How does a small helical protein hold on to a surface where oily side chains lie among charged ones? That was the problem posed by the transcriptional regulatory protein TcrA from Bacillota, where leucines and isoleucines share the site with arginines and glutamates. A binder had to cover the nonpolar parts without leaving polar groups short of partners. Nothing was measured in a lab: the structures were predicted, and each effect was called from a computed score.

The target sequence, possibly one domain of the protein: MEKPFHLQELEARIRSLTRRKFVQNDICLKCGEIKFDTIKREAYAKEEPVPLTRKENGILEYLLINIGRPVSQEELIEHVWDAAADSFSGAIRVHMSSLRKKLKAKLGYDPIQNKVGEGYKIREKSDR

The starting binder, an 81-residue miniprotein: HNSHYNEEYRYYIKKIKELLQLLKDLFKEIVKIKNPLLAIGLLKEAIKIVKEMPYLDERLLRMYEKELKKQEKIYKKMVAQ

Predicted starting complex, target first:
């Protein structure tokens, strides 16, 4: 208690959560040419449907909700898989690879960046 | 001196109350969120913070945990369709 260093850290974290809720709050999520209808569970790229599996949909949806920050494999597993699945880190790489391939095929570029040590981040056109 | 210690203690308590109020306000905003996956993410992170507070507000924690279970049920139903 000699200094409020701990309380200031907690306050910063609370205020960060408040700001985060405004990044995306739509039923249809968007990032550049990518669109995801959270009700129909359908993905689109350049206005064309992209057939995705349930896991691919979940990964895409979560990345779209978190535009602007990297999302770790652990965070994706926790939010897209049930929380008991530590042993499935290899499975997430397979689903992520498939998702990136499908999106790249429609867009002409890979919209998902892997930031080493931090995780995955979805972005608008990287070549601009 | 005793008056000095009372000021530091009162400031510390005031700050704890302020943070608890911020968490209560955040909860009110989270329950307005239409996307259950976004709400789940925010709820999980807020629960971690509530547990790290120097004072554990058990009622606030139960409110957050109840809402998290609600949103998880909604999301499971959505993705099963």
């Amino acid at each position: 208690m000699e200094k409020p260093f701990h309380l200031q850290e907690l306050e910063a974290r609370i205020r960060s959560l408040t700001r985060r809720k405004f990044v995306q709050n739509d039923i249809c999520l968007k990032c550049g040419e990518i669109k995801f209808d959270t009700i129909k569970r359908e993905a689109y790229a350049k206005e064309e449907p992209v057939p995705l599996t349930r896991k691919e949909n979940g990964i895409l949806e979560y990345l779209l909700i978190n535009i602007g920050r990297p999302v770790s494999q652990e965070e994706l597993i926790e939010h897209v898989w049930d929380a008991a699945a530590d042993s499935f880190s290899g499975a997430i790489r397979v689903h992520m690879s498939s998702l990136r391939k499908k999106l790249k095929a429609k867009l002409g570029y890979d919209p998902i960046q892997n930031k080493v040590g931090e995780g995955y981040k979805i972005r608008e056109k990287s070549d601009r | 001196h005793n008056s000095h210690y009372n000021e530091e203690y009162r400031y510390y308590i005031k700050k704890i109350k302020e943070l608890l109020q911020l968490l209560k306000d955040l909860f009110k905003e989270i329950v307005k969120i239409k996307n259950p996956l976004l709400a789940i993410g925010l709820l999980k992170e807020a629960i971690k913070i509530v547990k790290e507070m120097p004072y554990l507000d058990e009622r606030l924690l139960r409110m957050y945990e109840k809402e998290l279970k609600k949103q998880e049920k909604i999301y499971k139903k959505m993705v099963a369709q």

In the starting model, the binder's first helix lay along the target's Leu7, Ile14 and Leu17. Its second helix ran from the target's Glu61, Tyr62 and Ile65 to Arg13, and the end of its third approached the target's Thr38 and Arg54. Each trial was built on and compared with the template, the best design so far.

## Trial 1: Val79

Isoleucine in place of the binder's Val79 was predicted to be neutral. Both residues, near the end of the third helix, only grazed the target's Arg41 and Arg54, so the extra carbon apparently found little to cover. Elsewhere, the binder's Leu38 lost its packing against the target's Ile65. The template stayed.

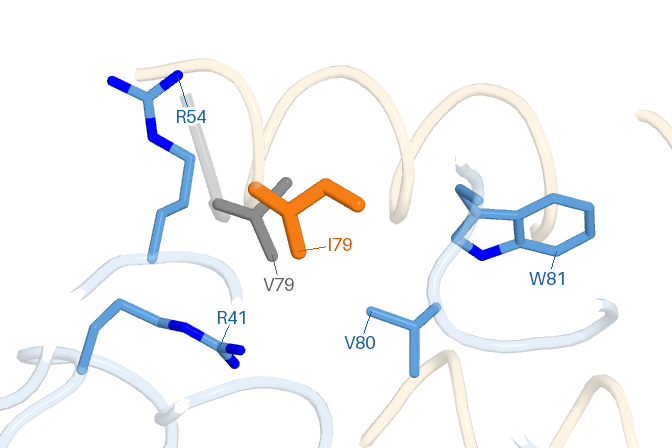
Isoleucine (orange) in place of Val79 (gray), with the target's Arg41, Arg54, Val80 and Trp81 in blue. Throughout, dashed lines are the polar contacts of just the one model drawn; the text goes by what most predictions agree on, which may be fewer bonds.

## Trial 2: Lys76

With arginine in place of Lys76, the score held steady. The lysine, on the third helix, had no lasting contact with the target, and arginine merely brushed the target's Asp82. Opposite charges came near each other without forming a salt bridge, and the change was dropped.

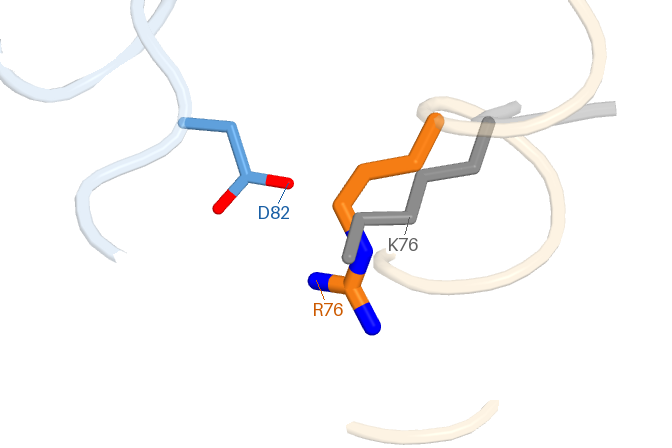
Arginine in place of Lys76, with the target's Asp82.

## Trial 3: Leu22, Asn35 and Glu58

Methionine in place of Leu22, tyrosine in place of Asn35 and isoleucine in place of Glu58 together left predicted binding about the same. On the first helix, methionine kept leucine's contact with the target's Ile14 and added Arg15. In the loop after that helix, where asparagine had only skimmed the surface, tyrosine lay against the target's Thr38, Glu61 and Ile65 and hydrogen-bonded to Glu61. Position 58, on the third helix, made no steady contact either way. The added contacts brought no net gain, and none of the changes was kept.

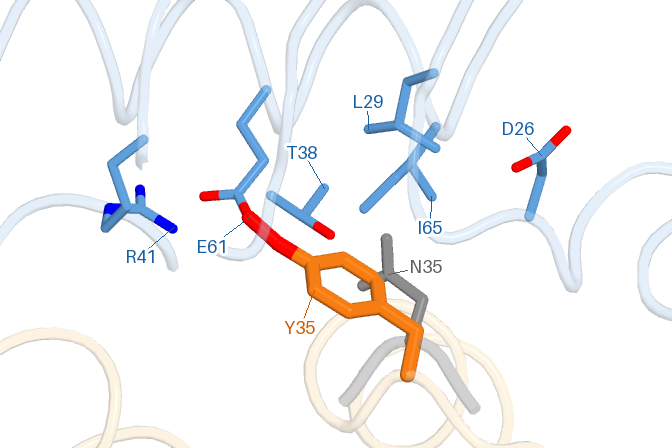
Tyrosine in place of Asn35, with target residues including Thr38, Glu61 and Ile65.

## Trial 4: Ser3, Leu38 and Val79

Proline in place of Ser3, phenylalanine in place of Leu38 and isoleucine in place of Val79 scored level with the template. Position 3, early in the first helix, stayed clear of the target, and position 79 remained marginal. On the second helix, Leu38 had rested against the target's Ile65, whereas phenylalanine only grazed Gln24. That packing seemed dispensable in this combination, and the template stood.

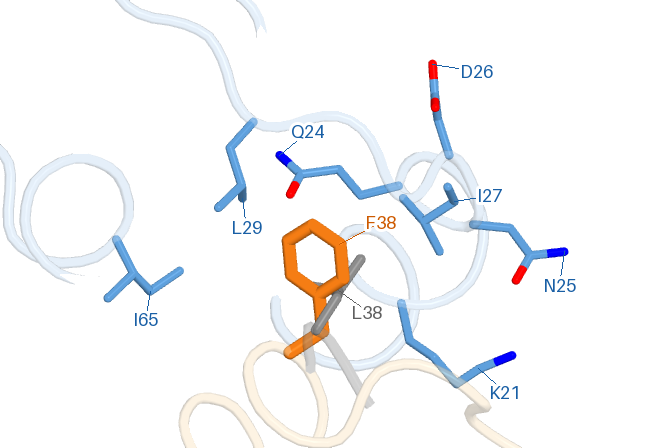
Phenylalanine in place of Leu38, with target residues including Gln24 and Ile65.

## Trial 5: Leu26

Serine in place of Leu26 made no real difference to predicted binding. This first-helix leucine had covered the target's Leu17, which the small, polar serine scarcely reached. The binder's Glu29 also lost the target's Lys21, and its Leu42 lost Arg20. However, the binder's Ile49 picked up Leu17 and its Glu45 paired with Arg13, which may have compensated. Leucine was retained.

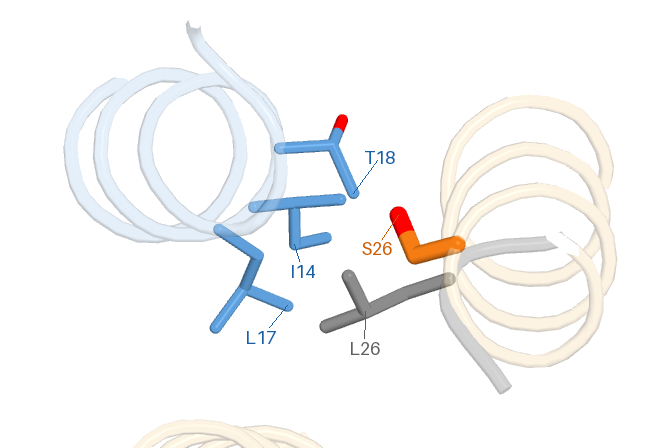
Serine in place of Leu26, with the target's Ile14, Leu17 and Thr18.

## Trial 6: Asn35, Leu42 and Glu45

Tyrosine in place of Asn35, isoleucine in place of Leu42 and aspartate in place of Glu45 were jointly predicted to be neutral. Tyrosine repeated its earlier contacts. On the second helix, isoleucine sat against the target's Leu17 and Arg20 as leucine had. Aspartate preserved glutamate's contact with Leu17 and salt bridge to Arg20, along with its proximity to the like charge of the target's Glu75. Similar chemistry gave similar contacts, and the set was left behind.

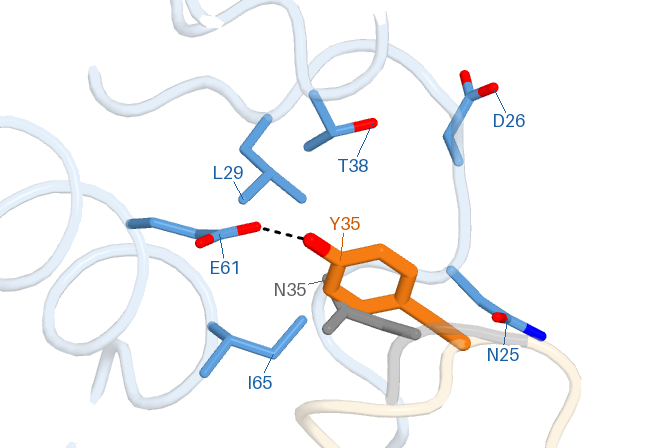
Tyrosine in place of Asn35, with target residues including Asn25, Thr38, Glu61 and Ile65.

## Trial 7: Tyr12

With leucine in place of Tyr12, the modelled interface neither improved nor deteriorated. On the first helix, tyrosine had touched the target's Met1 and Leu7, while leucine kept only Leu7. A smaller nonpolar group seemed sufficient here, but the template kept its tyrosine.

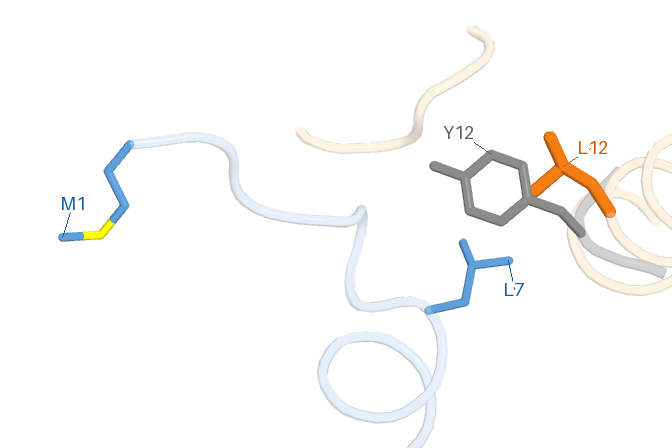
Leucine in place of Tyr12, with the target's Met1 and Leu7.

## Trial 8: Lys44

Aspartate in place of Lys44 left the score essentially unmoved. This second-helix lysine had only glancing contact with the target's Glu78 and His79, and the shorter aspartate had no steady contact. Reversing a charge probably costs little when it is so loosely engaged. Lysine stayed.

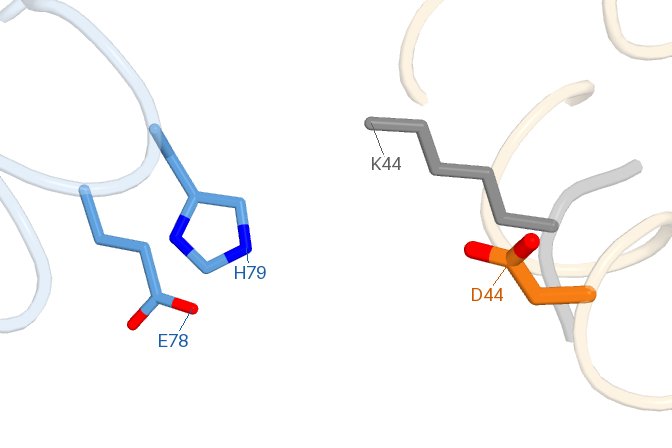
Aspartate in place of Lys44, with the target's Glu78 and His79.

## Trial 9: Glu29

Threonine in place of Glu29 was predicted to bind about as well as the template. Late in the first helix, glutamate had formed a salt bridge with the target's Lys21. Threonine still leaned on that lysine but had no charge to offer. The bridge may have been worth little because water competes for exposed charges. The change was not adopted.

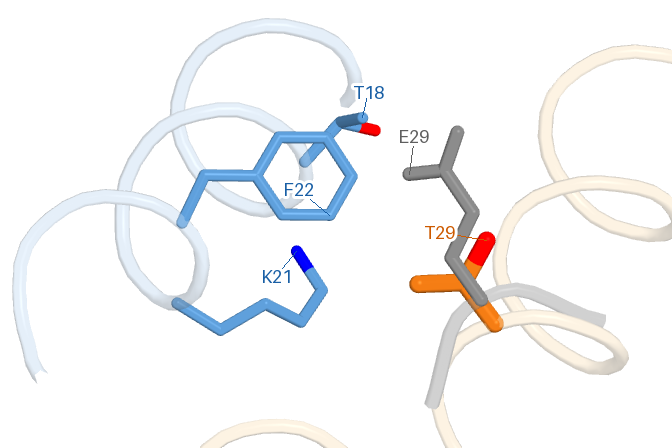
Threonine in place of Glu29, with the target's Thr18, Lys21 and Phe22.

## Trial 10: Lys48

Alanine in place of Lys48 was neutral by the score. Both residues made only faint contact from the second helix to the target's Arg13. Removing a positive charge near an arginine might have eased repulsion, but the two were probably too loosely associated for it to matter. The template was unchanged.

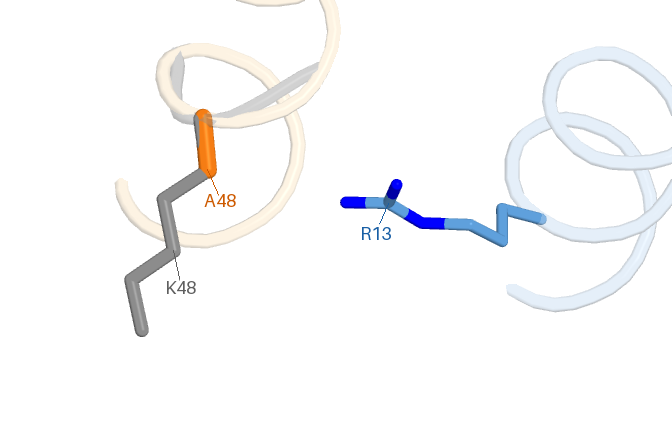
Alanine in place of Lys48, with the target's Arg13 and the old binder laid onto the new pose.

## Trial 11: Met78

Leucine in place of Met78 was predicted to boost binding. Near the end of the third helix, methionine had rested on the target's Thr38, and leucine settled against Ile39 instead. A branched, less flexible side chain meeting a fully nonpolar partner plausibly made a better fit. Although the binder's Tyr12 lost contact with the target's Met1, this design became the template.

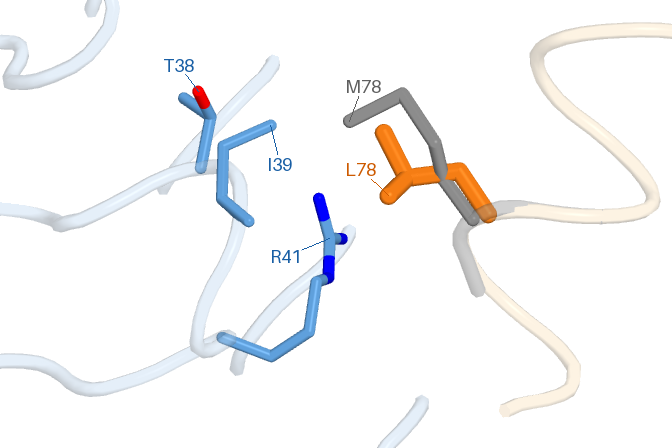
Leucine in place of Met78, with the target's Thr38, Ile39 and Arg41.

## Trial 12: Gly41

With serine in place of the binder's Gly41, the modelled interface improved. Glycine, in the second helix, had hardly reached the target's His79. Serine nestled against the target's Tyr62 and hydrogen-bonded to it, suggesting that there had been room for a small polar group. The binder's Lys44 also gained a hydrogen bond to the backbone of the target's Glu78, and its Tyr75 gained one to the target's Arg41. Serine joined Leu78 in the template.

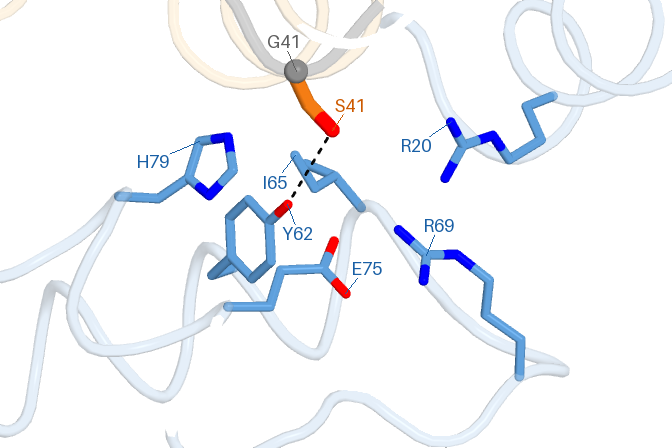
Serine in place of Gly41, with target residues including Arg20, Tyr62 and His79.

## Trial 13: Leu22

Methionine in place of Leu22, now on its own, scored much like the template. Again it kept the target's Ile14 and extended to Arg15, while the binder's Val79 came to rest against the target's Arg54. Either nonpolar residue appeared adequate beside Ile14, and leucine remained.

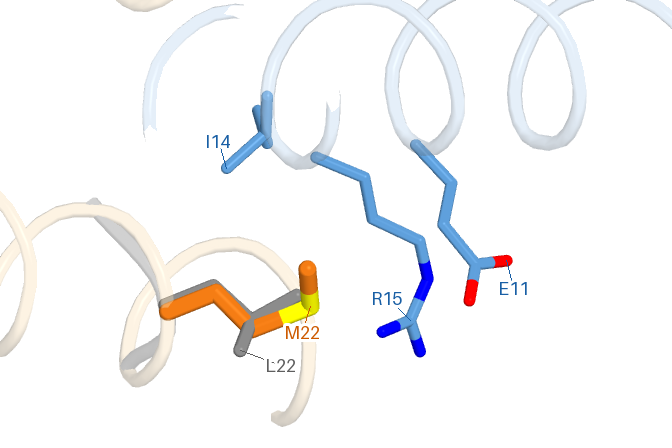
Methionine in place of Leu22, with the target's Glu11, Ile14 and Arg15.

## Trial 14: Leu37

Lysine in place of Leu37 was predicted to diminish binding sharply. Early in the second helix, leucine had fitted against the target's Glu61, Tyr62 and Ile65. Lysine lost that packing and ended up near the like charge of the target's Arg41. The whole binder shifted, with its Glu29 losing the target's Lys21 and its Lys34 losing Asn25, despite new contacts from its Leu22 and Asn35. The likely cause was replacing a nonpolar anchor with a charge that prefers water. The change was rejected.

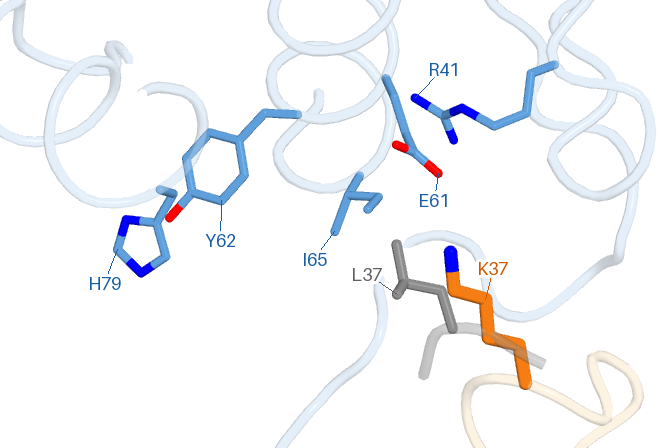
Lysine in place of Leu37, with the target's Arg41, Glu61, Tyr62, Ile65 and His79.

## Trial 15: Lys76

Arginine in place of Lys76, tried on the updated template, was again predicted to be neutral. Where lysine had no steady partner, arginine once more only brushed the target's Asp82. It was not carried forward from this trial.

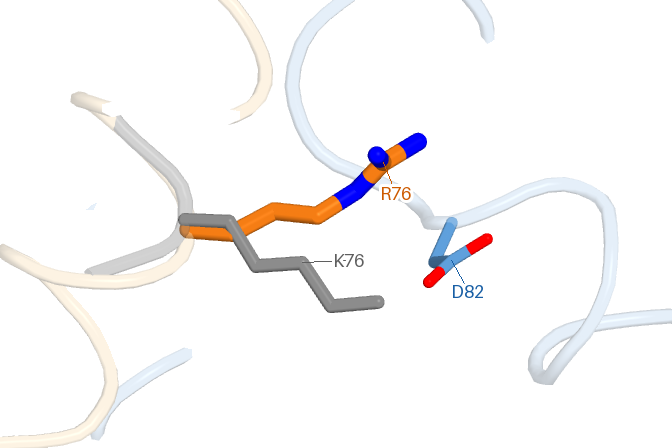
Arginine in place of Lys76, beside the target's Asp82.

## Trial 16: Val79

Isoleucine in place of Val79 left predicted binding where it was. Valine had skimmed the target's Arg41 and Arg54, whereas isoleucine made a backbone hydrogen bond to Arg54. Such a bond makes no direct use of the larger side chain, and valine stayed.

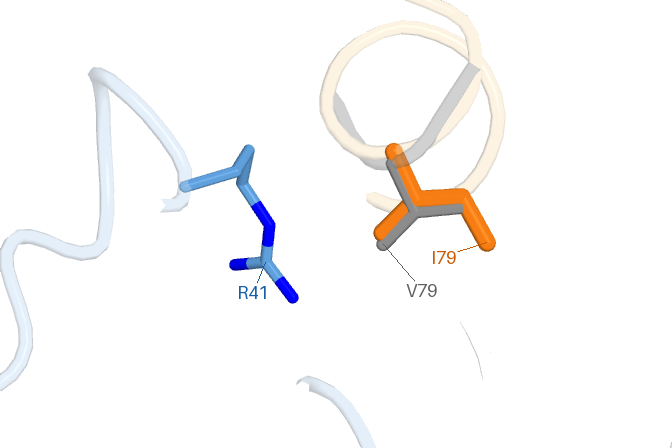
Isoleucine in place of Val79, with the target's Arg41.

## Trial 17: Glu58, Glu72 and Lys76

Isoleucine in place of Glu58, lysine in place of Glu72 and arginine in place of Lys76 gave a design that was superior by the score. None of the original residues, all on the third helix, had held the target steadily. Ile58 still did not, and Lys72 only grazed the target's Ala83. Arg76, however, now hydrogen-bonded to the backbone of Ala83 and lay across Ala84 and Ala85.

The binder's Tyr75 traded the target's Arg41 and Glu61 for Ala83, its Asn35 hydrogen-bonded to Glu61, and its Leu37 reached His79. Removing two negative charges may have eased the approach to the region around the target's Asp82. Since arginine alone had been neutral and the other changes were never isolated, the credit belonged to the combination. All three were kept.

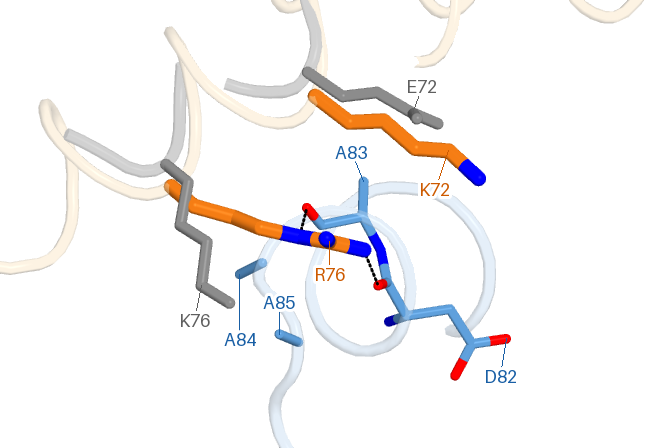
Arginine in place of Lys76 and lysine in place of Glu72, with the target's Asp82, Ala83, Ala84 and Ala85.

## What the target wants

The best design came from trial 17 and carried Ser41, Ile58, Lys72, Arg76 and Leu78. It was predicted to bind far better than the starting design, with a confidently modelled interface.

Its sequence: HNSHYNEEYRYYIKKIKELLQLLKDLFKEIVKIKNPLLAISLLKEAIKIVKEMPYLDIRLLRMYEKELKKQKKIYRKLVAQ

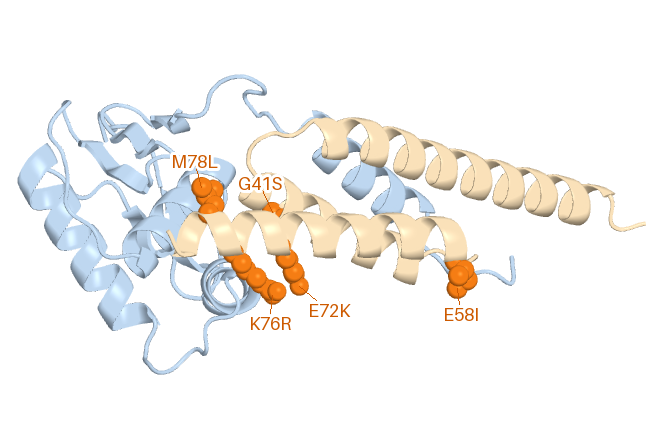
The final complex, with the target in pale blue, the binder in pale orange and side chains that differ from the start as orange spheres.

The predictions favored a nonpolar face along the target's Leu7, Ile14 and Leu17, supplied by binder residues including Ile16, Leu19, Leu23, Leu42 and Ile49, although most of these were never varied. Flanking it, the binder's Lys15, Glu52 and Lys44 formed salt bridges with the target's Glu11, Arg13 and Glu78.

The clearest predicted preferences were for leucine at binder position 37 against the target's Tyr62 and Ile65, a small hydroxyl-bearing serine at 41 beside Tyr62, and leucine at 78 against Ile39. Arg76 on the target's Ala83 to Ala85 was favored only together with Ile58 and Lys72. Binder positions 12, 22, 26, 29, 48 and 79 tolerated the changes tried, and extra contacts alone often brought no gain. Above all, the predictions argued against trading the nonpolar packing at position 37 for a positive charge.